# Antibody mutations against a molybdopterin synthase sulfur carrier subunit

The target is a bacterial molybdopterin synthase sulfur carrier subunit.

Target sequence: MIRILYFAKLVDLLGCSSEDVDPPPAVADVAGLLAWLRERGPRWARILQSDAVKVTVNKSFADPGTQVRDGDEVAIVSVGI

Starting antibody Fv, with heavy (HC) and light (LC) chains each numbered sequentially: VH: QVQLQESGAELVRPGASVKLSCKASGYNYDIGPMNWVKQRPGQGLEWIGNINFGKGKTNYNQKFKDKATLTVDKSSNTAYIQLSSPTSEDSAVYYCTRGSGGFDYWGQGTTLTVSA VL: DIQLTQSPALMSASPGEKVTMTCSASSSVNFFYWYQQKPRSSPKPWIYLAFFRMSGVPARFSGSGSGTSYSLTISSMEAEDAATYYCQQTDTSPPTFGGGTKLELK

Predicted complex (target, then binder):
Amino acid sequence: MIRILYFAKLVDLLGCSSEDVDPPPAVADVAGLLAWLRERGPRWARILQSDAVKVTVNKSFADPGTQVRDGDEVAIVSVGI
Amino acid sequence: QVQLQESGAELVRPGASVKLSCKASGYNYDIGPMNWVKQRPGQGLEWIGNINFGKGKTNYNQKFKDKATLTVDKSSNTAYIQLSSPTSEDSAVYYCTRGSGGFDYWGQGTTLTVSA
Amino acid sequence: DIQLTQSPALMSASPGEKVTMTCSASSSVNFFYWYQQKPRSSPKPWIYLAFFRMSGVPARFSGSGSGTSYSLTISSMEAEDAATYYCQQTDTSPPTFGGGTKLELK
């Protein structure tokens, strides 16, 4: 179970303020998590492009290779809109 | 557009319980937790607590847990704060504001005056 | 609770001057924010997660810092920037705010 928080205008763009997810085991890092979320549809794919957001894992800024594990808290914020 | 509309100014006597409201509008999704923030005249900001509209789960600042009770009415998208046994220390502007992290939408504030 | 201490409590600047105000935290935080408040108005979100200007915030504003030390900078003061600025952390419950820096136009 990973807790995802959407900050500021992402709440309104995605229609979601937070969620708990159980991604497949193949989702092992930030890049994989974003890709998995983008599969939800065109709106998610457009908004969660890697150059349009910043991500934290357990309140530390992360890069695409940063691991995500069960029990982690992930926050996502838009930087390019 | 998300809007937070707070109830009007209140003047109460000490000990007379008071309930303030914050109506959230301009959306059709879960906008996240609603926070309440106190600001006394000429002083800073204090977080009182928050409430989740969906599940009604509350988190309180320990300082306020015996002073404030947070509730929601899901059918009207309205959050409430009830202040028990008000004293002059409770005279302040009370804001409702949205966010799990930083607070990005704020109500206009409700001024509460507790007169002796 | 994490205490945020803002410095200075009161300052003045002339149009065109560079303004820097600081906020120090009693322990390390990463989730850090700035708000602008004018008289008779609610606080406005200003800088999100220490670094990101909210929509409509002029480019002359920037945030910096990490750990226990954060700053808000205005590269060139304008009359409309006169306000009280508050810092906030949300790393540890309860979220806490600094006492504010009141910035006046000289």

Every structure and binding outcome here comes from prediction, not from measurement.

## LC T90S and D91A

In the starting design, our first baseline, LC T90 grazes target K59, and LC D91 hydrogen-bonds to that lysine's backbone. Might these mutations weaken binding?

Yes, predicted binding is far weaker. No reliable pose emerges, so the cause is uncertain, though the environment around K59 may be sensitive to change.

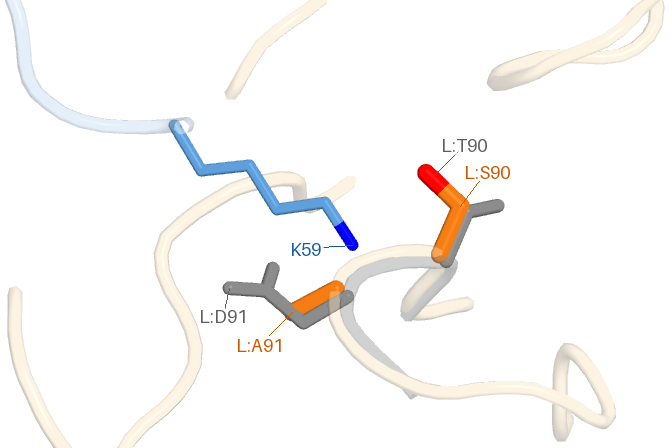
LC D91A and T90S overlaid on the baseline pose near target K59, with old side chains gray, new ones orange and the target blue. Only one of the repeated predictions is pictured each time, with dashes for its possible hydrogen bonds; only those that persist from model to model count as bonds in the text.

## HC Y29R and LC F51S

HC Y29 lies against target V11, D12 and G15 and hydrogen-bonds to D12, while LC F51 brushes target F61. Is this variant predicted to be the better binder?

No, it is predicted to be much worse, and its placement is uncertain. Arginine could in principle pair with D12, but losing two aromatic rings may cost more.

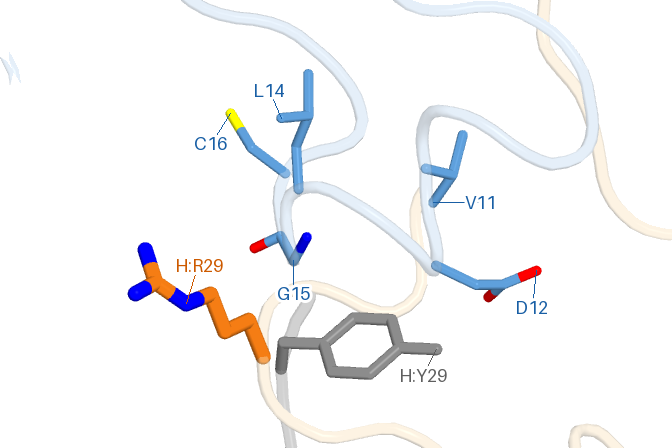
HC Y29R overlaid on the baseline pose near target V11, D12 and G15.

## HC Y29I with LC Y48I, L49Y and D91W

Besides HC Y29 and LC D91, this variant alters LC Y48, a framework residue against target F7, A8 and V77, and LC L49, against target F61 and V77. Would you keep it or drop it?

Drop it; predicted binding suffers badly. The model cannot settle on a complex, perhaps because four contact residues change shape at once.

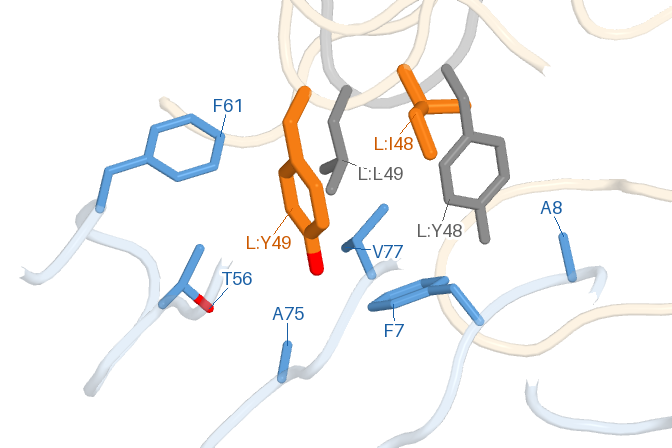
LC L49Y and Y48I near target F7, A8, F61 and V77.

## HC G32K and D104R with LC F31H and D91A

HC G32 makes a backbone hydrogen bond with target S17, and HC D104 touches target A8 near the like-charged D12. LC F31 meets target F7, T56 and K59, beside LC D91's bond to K59. Would this variant bind better or worse than the baseline?

Far worse, by prediction, with no dependable pose. Any relief of charge repulsion may be outweighed by a more polar ring against F7 or by the other mutations.

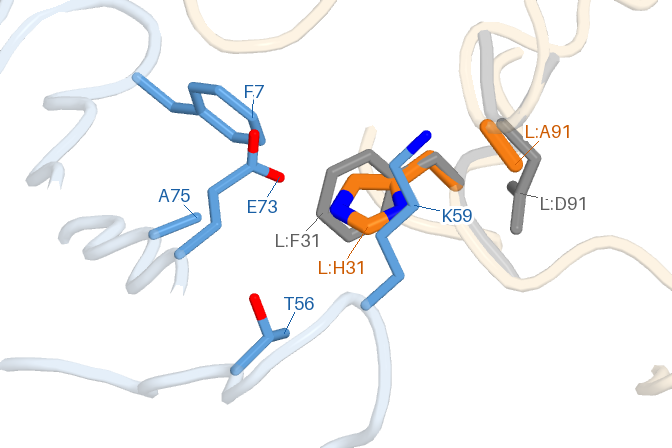
LC F31H and D91A overlaid on the baseline pose near target F7, T56 and K59.

## HC G101L and LC Y48F

HC G101 just reaches target F7, which LC Y48 contacts along with A8 and V77. Does this variant outperform the baseline?

No, it is expected to underperform badly, and no convincing complex forms. Leucine may fit poorly, or the tyrosine hydroxyl may matter; the pair cannot tell us which.

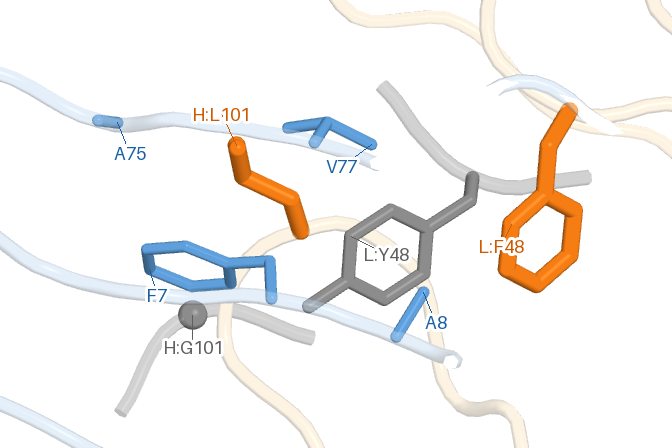
LC Y48F and HC G101L near target F7, A8 and V77.

## HC R98H with LC N30Q, Y48L and D91Y

HC R98 touches target V11 and forms a salt bridge with D12. LC N30 and D91 hydrogen-bond to the target K59 backbone, and LC Y48 lies against target F7, A8 and V77. Could these mutations make a weaker binder?

Yes, a far weaker one is predicted, without a trustworthy pose. Histidine is shorter than arginine and mostly uncharged, so a lost salt bridge is one plausible contributor.

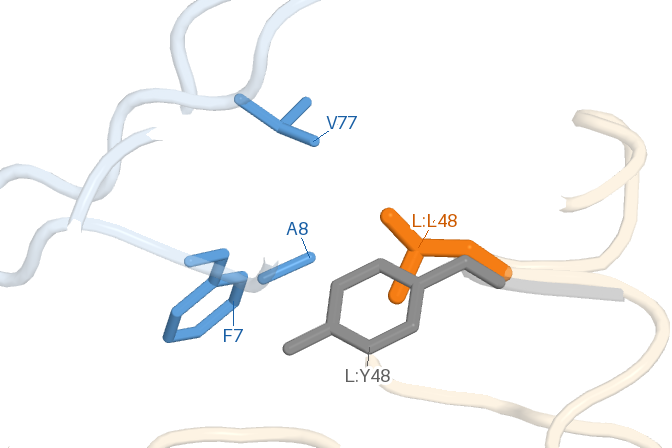
LC Y48L overlaid on the baseline pose near target F7, A8 and V77.

## HC I31L, G32L and G101H with LC N30F

HC I31 skims target V11 and S17, HC G32 bonds to S17, and HC G101 grazes target F7. LC N30 bonds to the target K59 backbone. Is this variant predicted to bind better?

Yes, it is predicted better and becomes the baseline. HC L31 packs against target V11, G15 and C16 and takes over the backbone bond to S17. HC L32 meets V11, HC H101 meets F7, and LC F30 covers target T56, K59 and F61.

LC D91 gains a salt bridge to K59 and LC Y48 a hydrogen bond to the target S78 backbone, while HC Y29 leaves V11 and D12. Broader packing probably helps, though no single mutation can claim the credit.

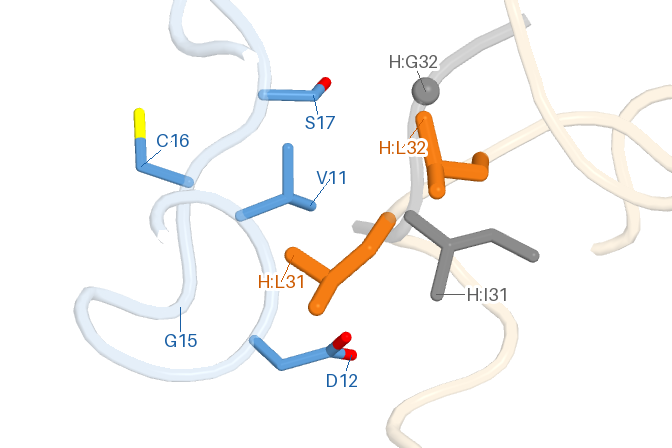
HC I31L and G32L near target V11, G15, C16 and S17.

## HC R98N and LC Y48L

HC R98 pairs with target D12, and LC Y48 touches target A8 and V77 while bonding to the S78 backbone. Would you keep this variant or drop it?

Drop it; predicted binding suffers. HC N98 has no lasting contact, and LC L48 touches only target F7. New hydrogen bonds from HC S100 to the target Y6 backbone and from HC Y105 to D12 apparently cannot make up for the losses.

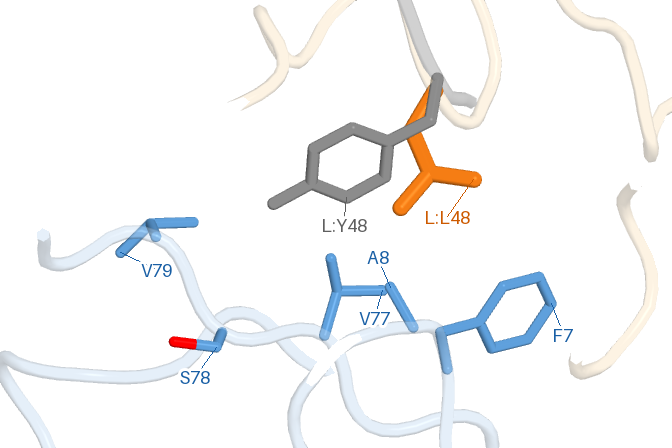
LC Y48L near target F7, A8, V77 and S78.

## LC F30P and Y33F

LC F30 spans target T56, K59 and F61, while LC Y33 lightly touches target F7. Would this variant bind better or worse than the baseline?

Much worse, in the model. LC F33 packs against F7, but LC P30 retains only K59, and LC Y48 loses target V77 and S78. Proline probably cannot cover the surface that the aromatic ring does.

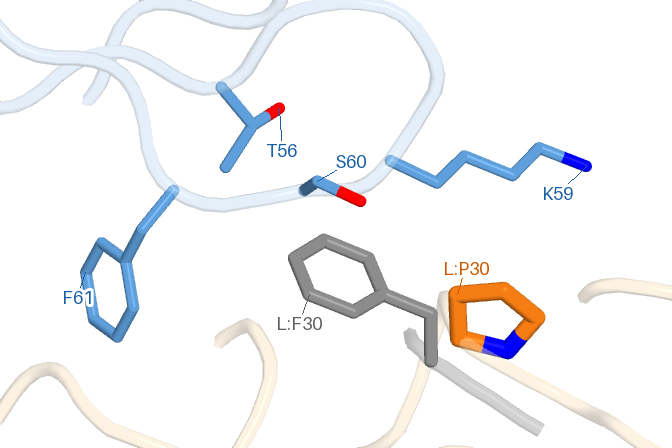
LC F30P near target T56, K59 and F61.

## HC L31M and LC D91Y

HC L31 contacts target V11, G15, C16 and S17, and LC D91 forms a salt bridge with target K59. Does this variant outperform the baseline?

No, it is predicted to fall far short. HC M31 keeps all those contacts but C16. LC Y91 rests against K59 without offering a negative charge, which is likely the larger loss.

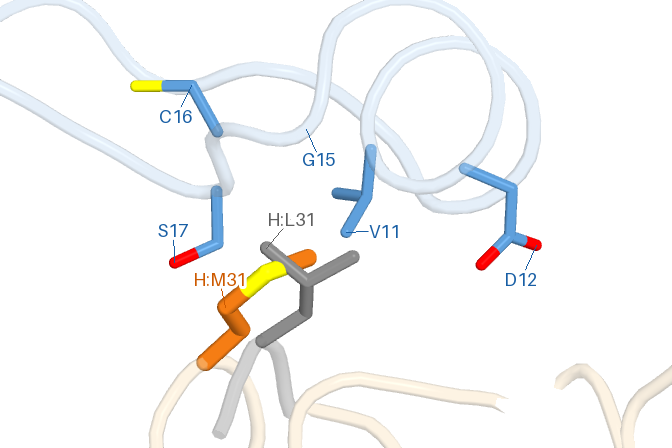
HC L31M near target V11, G15, C16 and S17.

## LC Y33R and S55D

LC Y33 brushes target F7, and LC S55 brushes target I81. Might these mutations weaken binding?

Yes, predicted binding is weaker. LC D55 gains a salt bridge with target K9, but LC R33 makes no stable contact. An ion pair at the edge may not repay the loss of an aromatic ring beside F7.

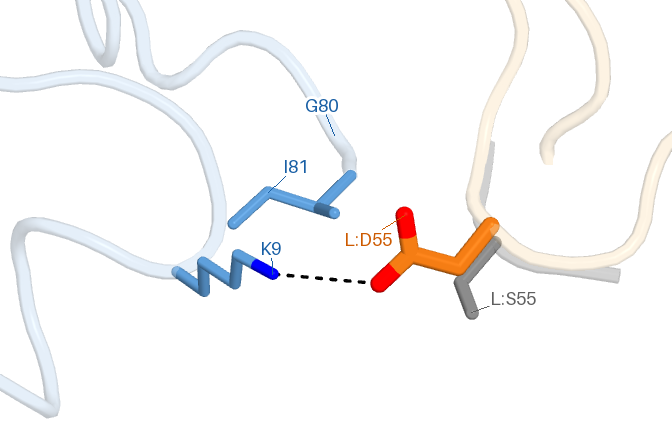
LC S55D near target K9 and I81.

## HC L32A and LC F31Y

HC L32 rests on target V11, and LC F31 on target F7 and K59. Is this variant predicted to be the better binder?

Yes, it is predicted better, and both mutations enter the baseline. LC Y31 keeps F7 and K59, adds target L5 and E73, and hydrogen-bonds to E73. LC Y33 and Y48 also settle against F7, while HC A32 only grazes target S17. The added hydroxyl plausibly drives the gain, although it is not tested alone.

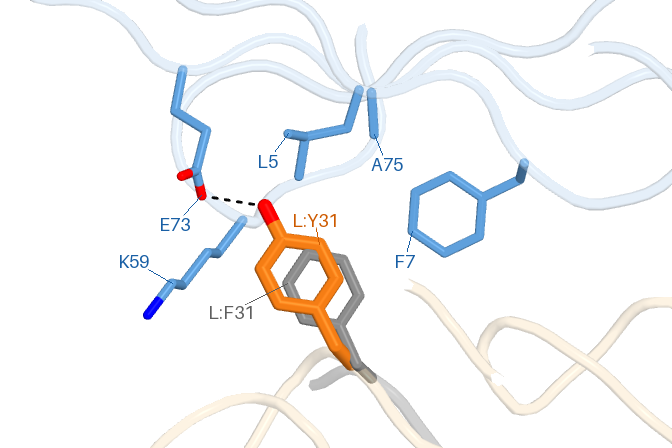
LC F31Y near target L5, F7, K59 and E73.

## LC F30K and M54L

LC F30 now covers target T56, K59, S60 and F61, while LC M54 just reaches target A8. Would you keep this variant or drop it?

Drop it; predicted binding falls sharply, and the pose becomes unreliable. Lysine removes the ring and brings positive charge near K59, both likely liabilities.

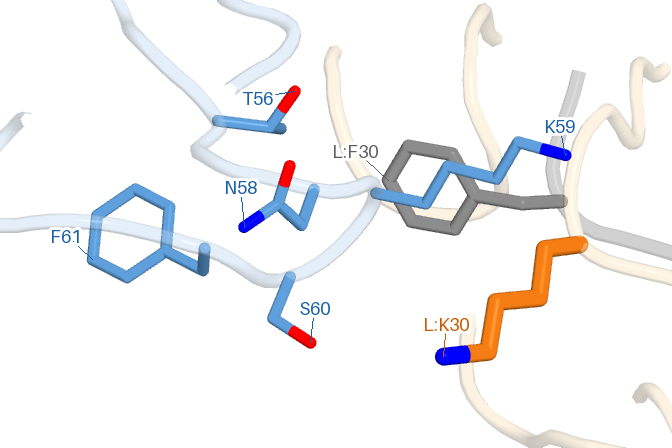
LC F30K near target T56, K59, S60 and F61.

## HC R98K with LC L49R, F51M and D91N

HC R98 and LC D91 form salt bridges with target D12 and K59, respectively. LC L49 touches target F7 and F61, and LC F51 also touches F61. Would this variant bind better or worse than the baseline?

Far worse, by prediction, with no settled placement. Arginine probably suits the hydrophobic patch poorly, and asparagine lacks the charge to pair with K59.

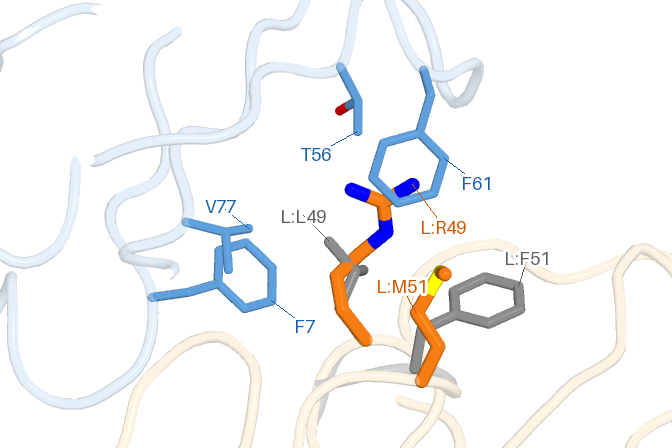
LC L49R and F51M overlaid on the baseline pose near target F7 and F61.

## HC L31P with LC Y31L, L49E and F51N

HC L31 touches target G15 and bonds to S17 through its backbone. LC Y31 contacts target L5, F7, K59 and E73, LC L49 meets F7 and target F61, and LC F51 meets F61. Does this variant outperform the baseline?

No, it is expected to do much worse and yields no credible pose. Proline has no backbone NH to donate, leucine cannot hydrogen-bond to E73, and two polar groups replace hydrophobic ones. Any of these could contribute.

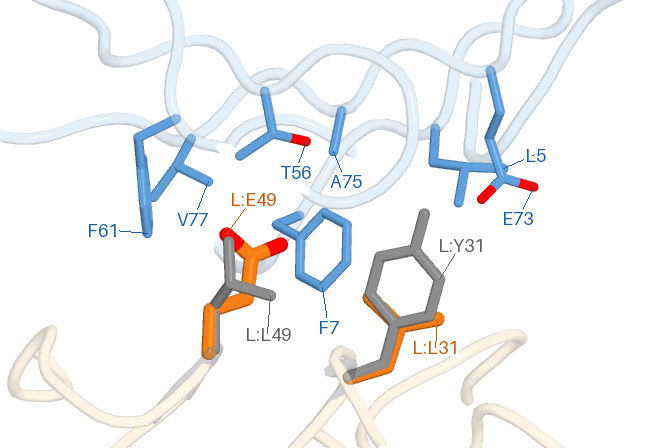
LC L49E and Y31L overlaid on the baseline pose near target F7, F61 and E73.

## HC Y29F and LC M54A

HC Y29 no longer holds a consistent target contact, and LC M54 grazes target A8. Could these mutations make a weaker binder?

Not weaker; predicted binding is stronger, and both are kept. Neither new residue steadily touches the target, and LC Y48 loses target F7, V77 and S78, so the contacts do not explain the gain.

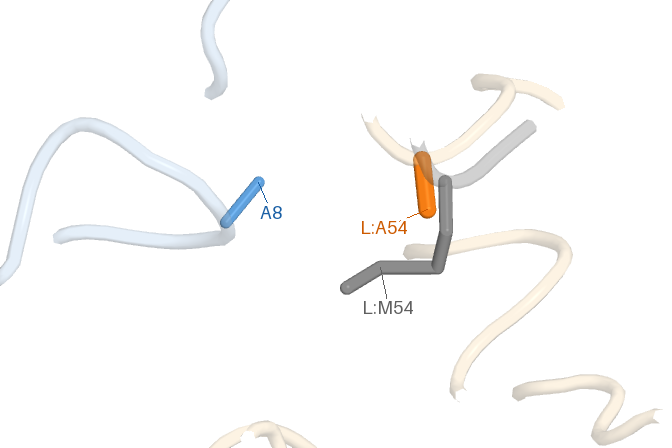
LC M54A near target A8.

## What this target wants from a binder

The best design carries HC Y29F, I31L, G32A and G101H with LC N30F, F31Y and M54A. It is predicted to bind far better than the start, with a confidently modelled interface.

Final sequence: VH: QVQLQESGAELVRPGASVKLSCKASGYNFDLAPMNWVKQRPGQGLEWIGNINFGKGKTNYNQKFKDKATLTVDKSSNTAYIQLSSPTSEDSAVYYCTRGSHGFDYWGQGTTLTVSA VL: DIQLTQSPALMSASPGEKVTMTCSASSSVFYFYWYQQKPRSSPKPWIYLAFFRASGVPARFSGSGSGTSYSLTISSMEAEDAATYYCQQTDTSPPTFGGGTKLELK

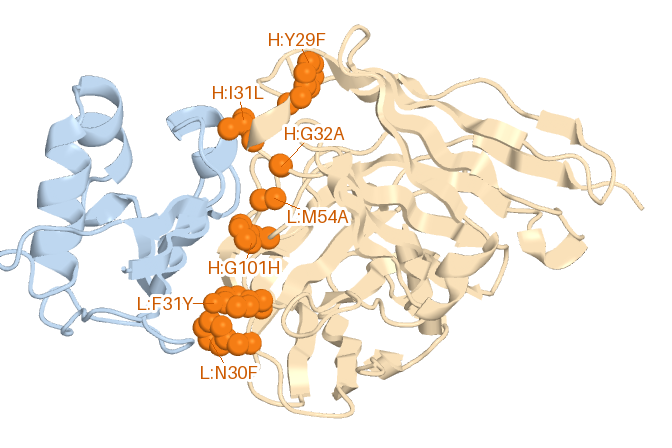
The final complex, with the target pale blue, the binder pale orange and side chains that differ from the start as orange spheres.

The predictions favor aromatic and hydrophobic cover over target F7 and F61. LC F30, L49, F51 and F52 surround F61, with LC F52 also reaching target K54, V77 and V79. HC H101 and LC Y31, Y33 and L49 gather around F7.

They also favor specific polar partners: arginine at HC 98 for target D12, aspartate at LC 91 for target K59, and tyrosine at LC 31 for target E73. HC L31 and H101 add hydrogen bonds to target S17.

The models argue against charged side chains at LC 30, 33 and 49, proline at LC 30 or HC 31, and giving up either salt bridge. Every variant that replaces LC Y48 also fares worse, although it finally packs only against target A8. Because all these mutations come in combinations, each single-position preference remains an inference.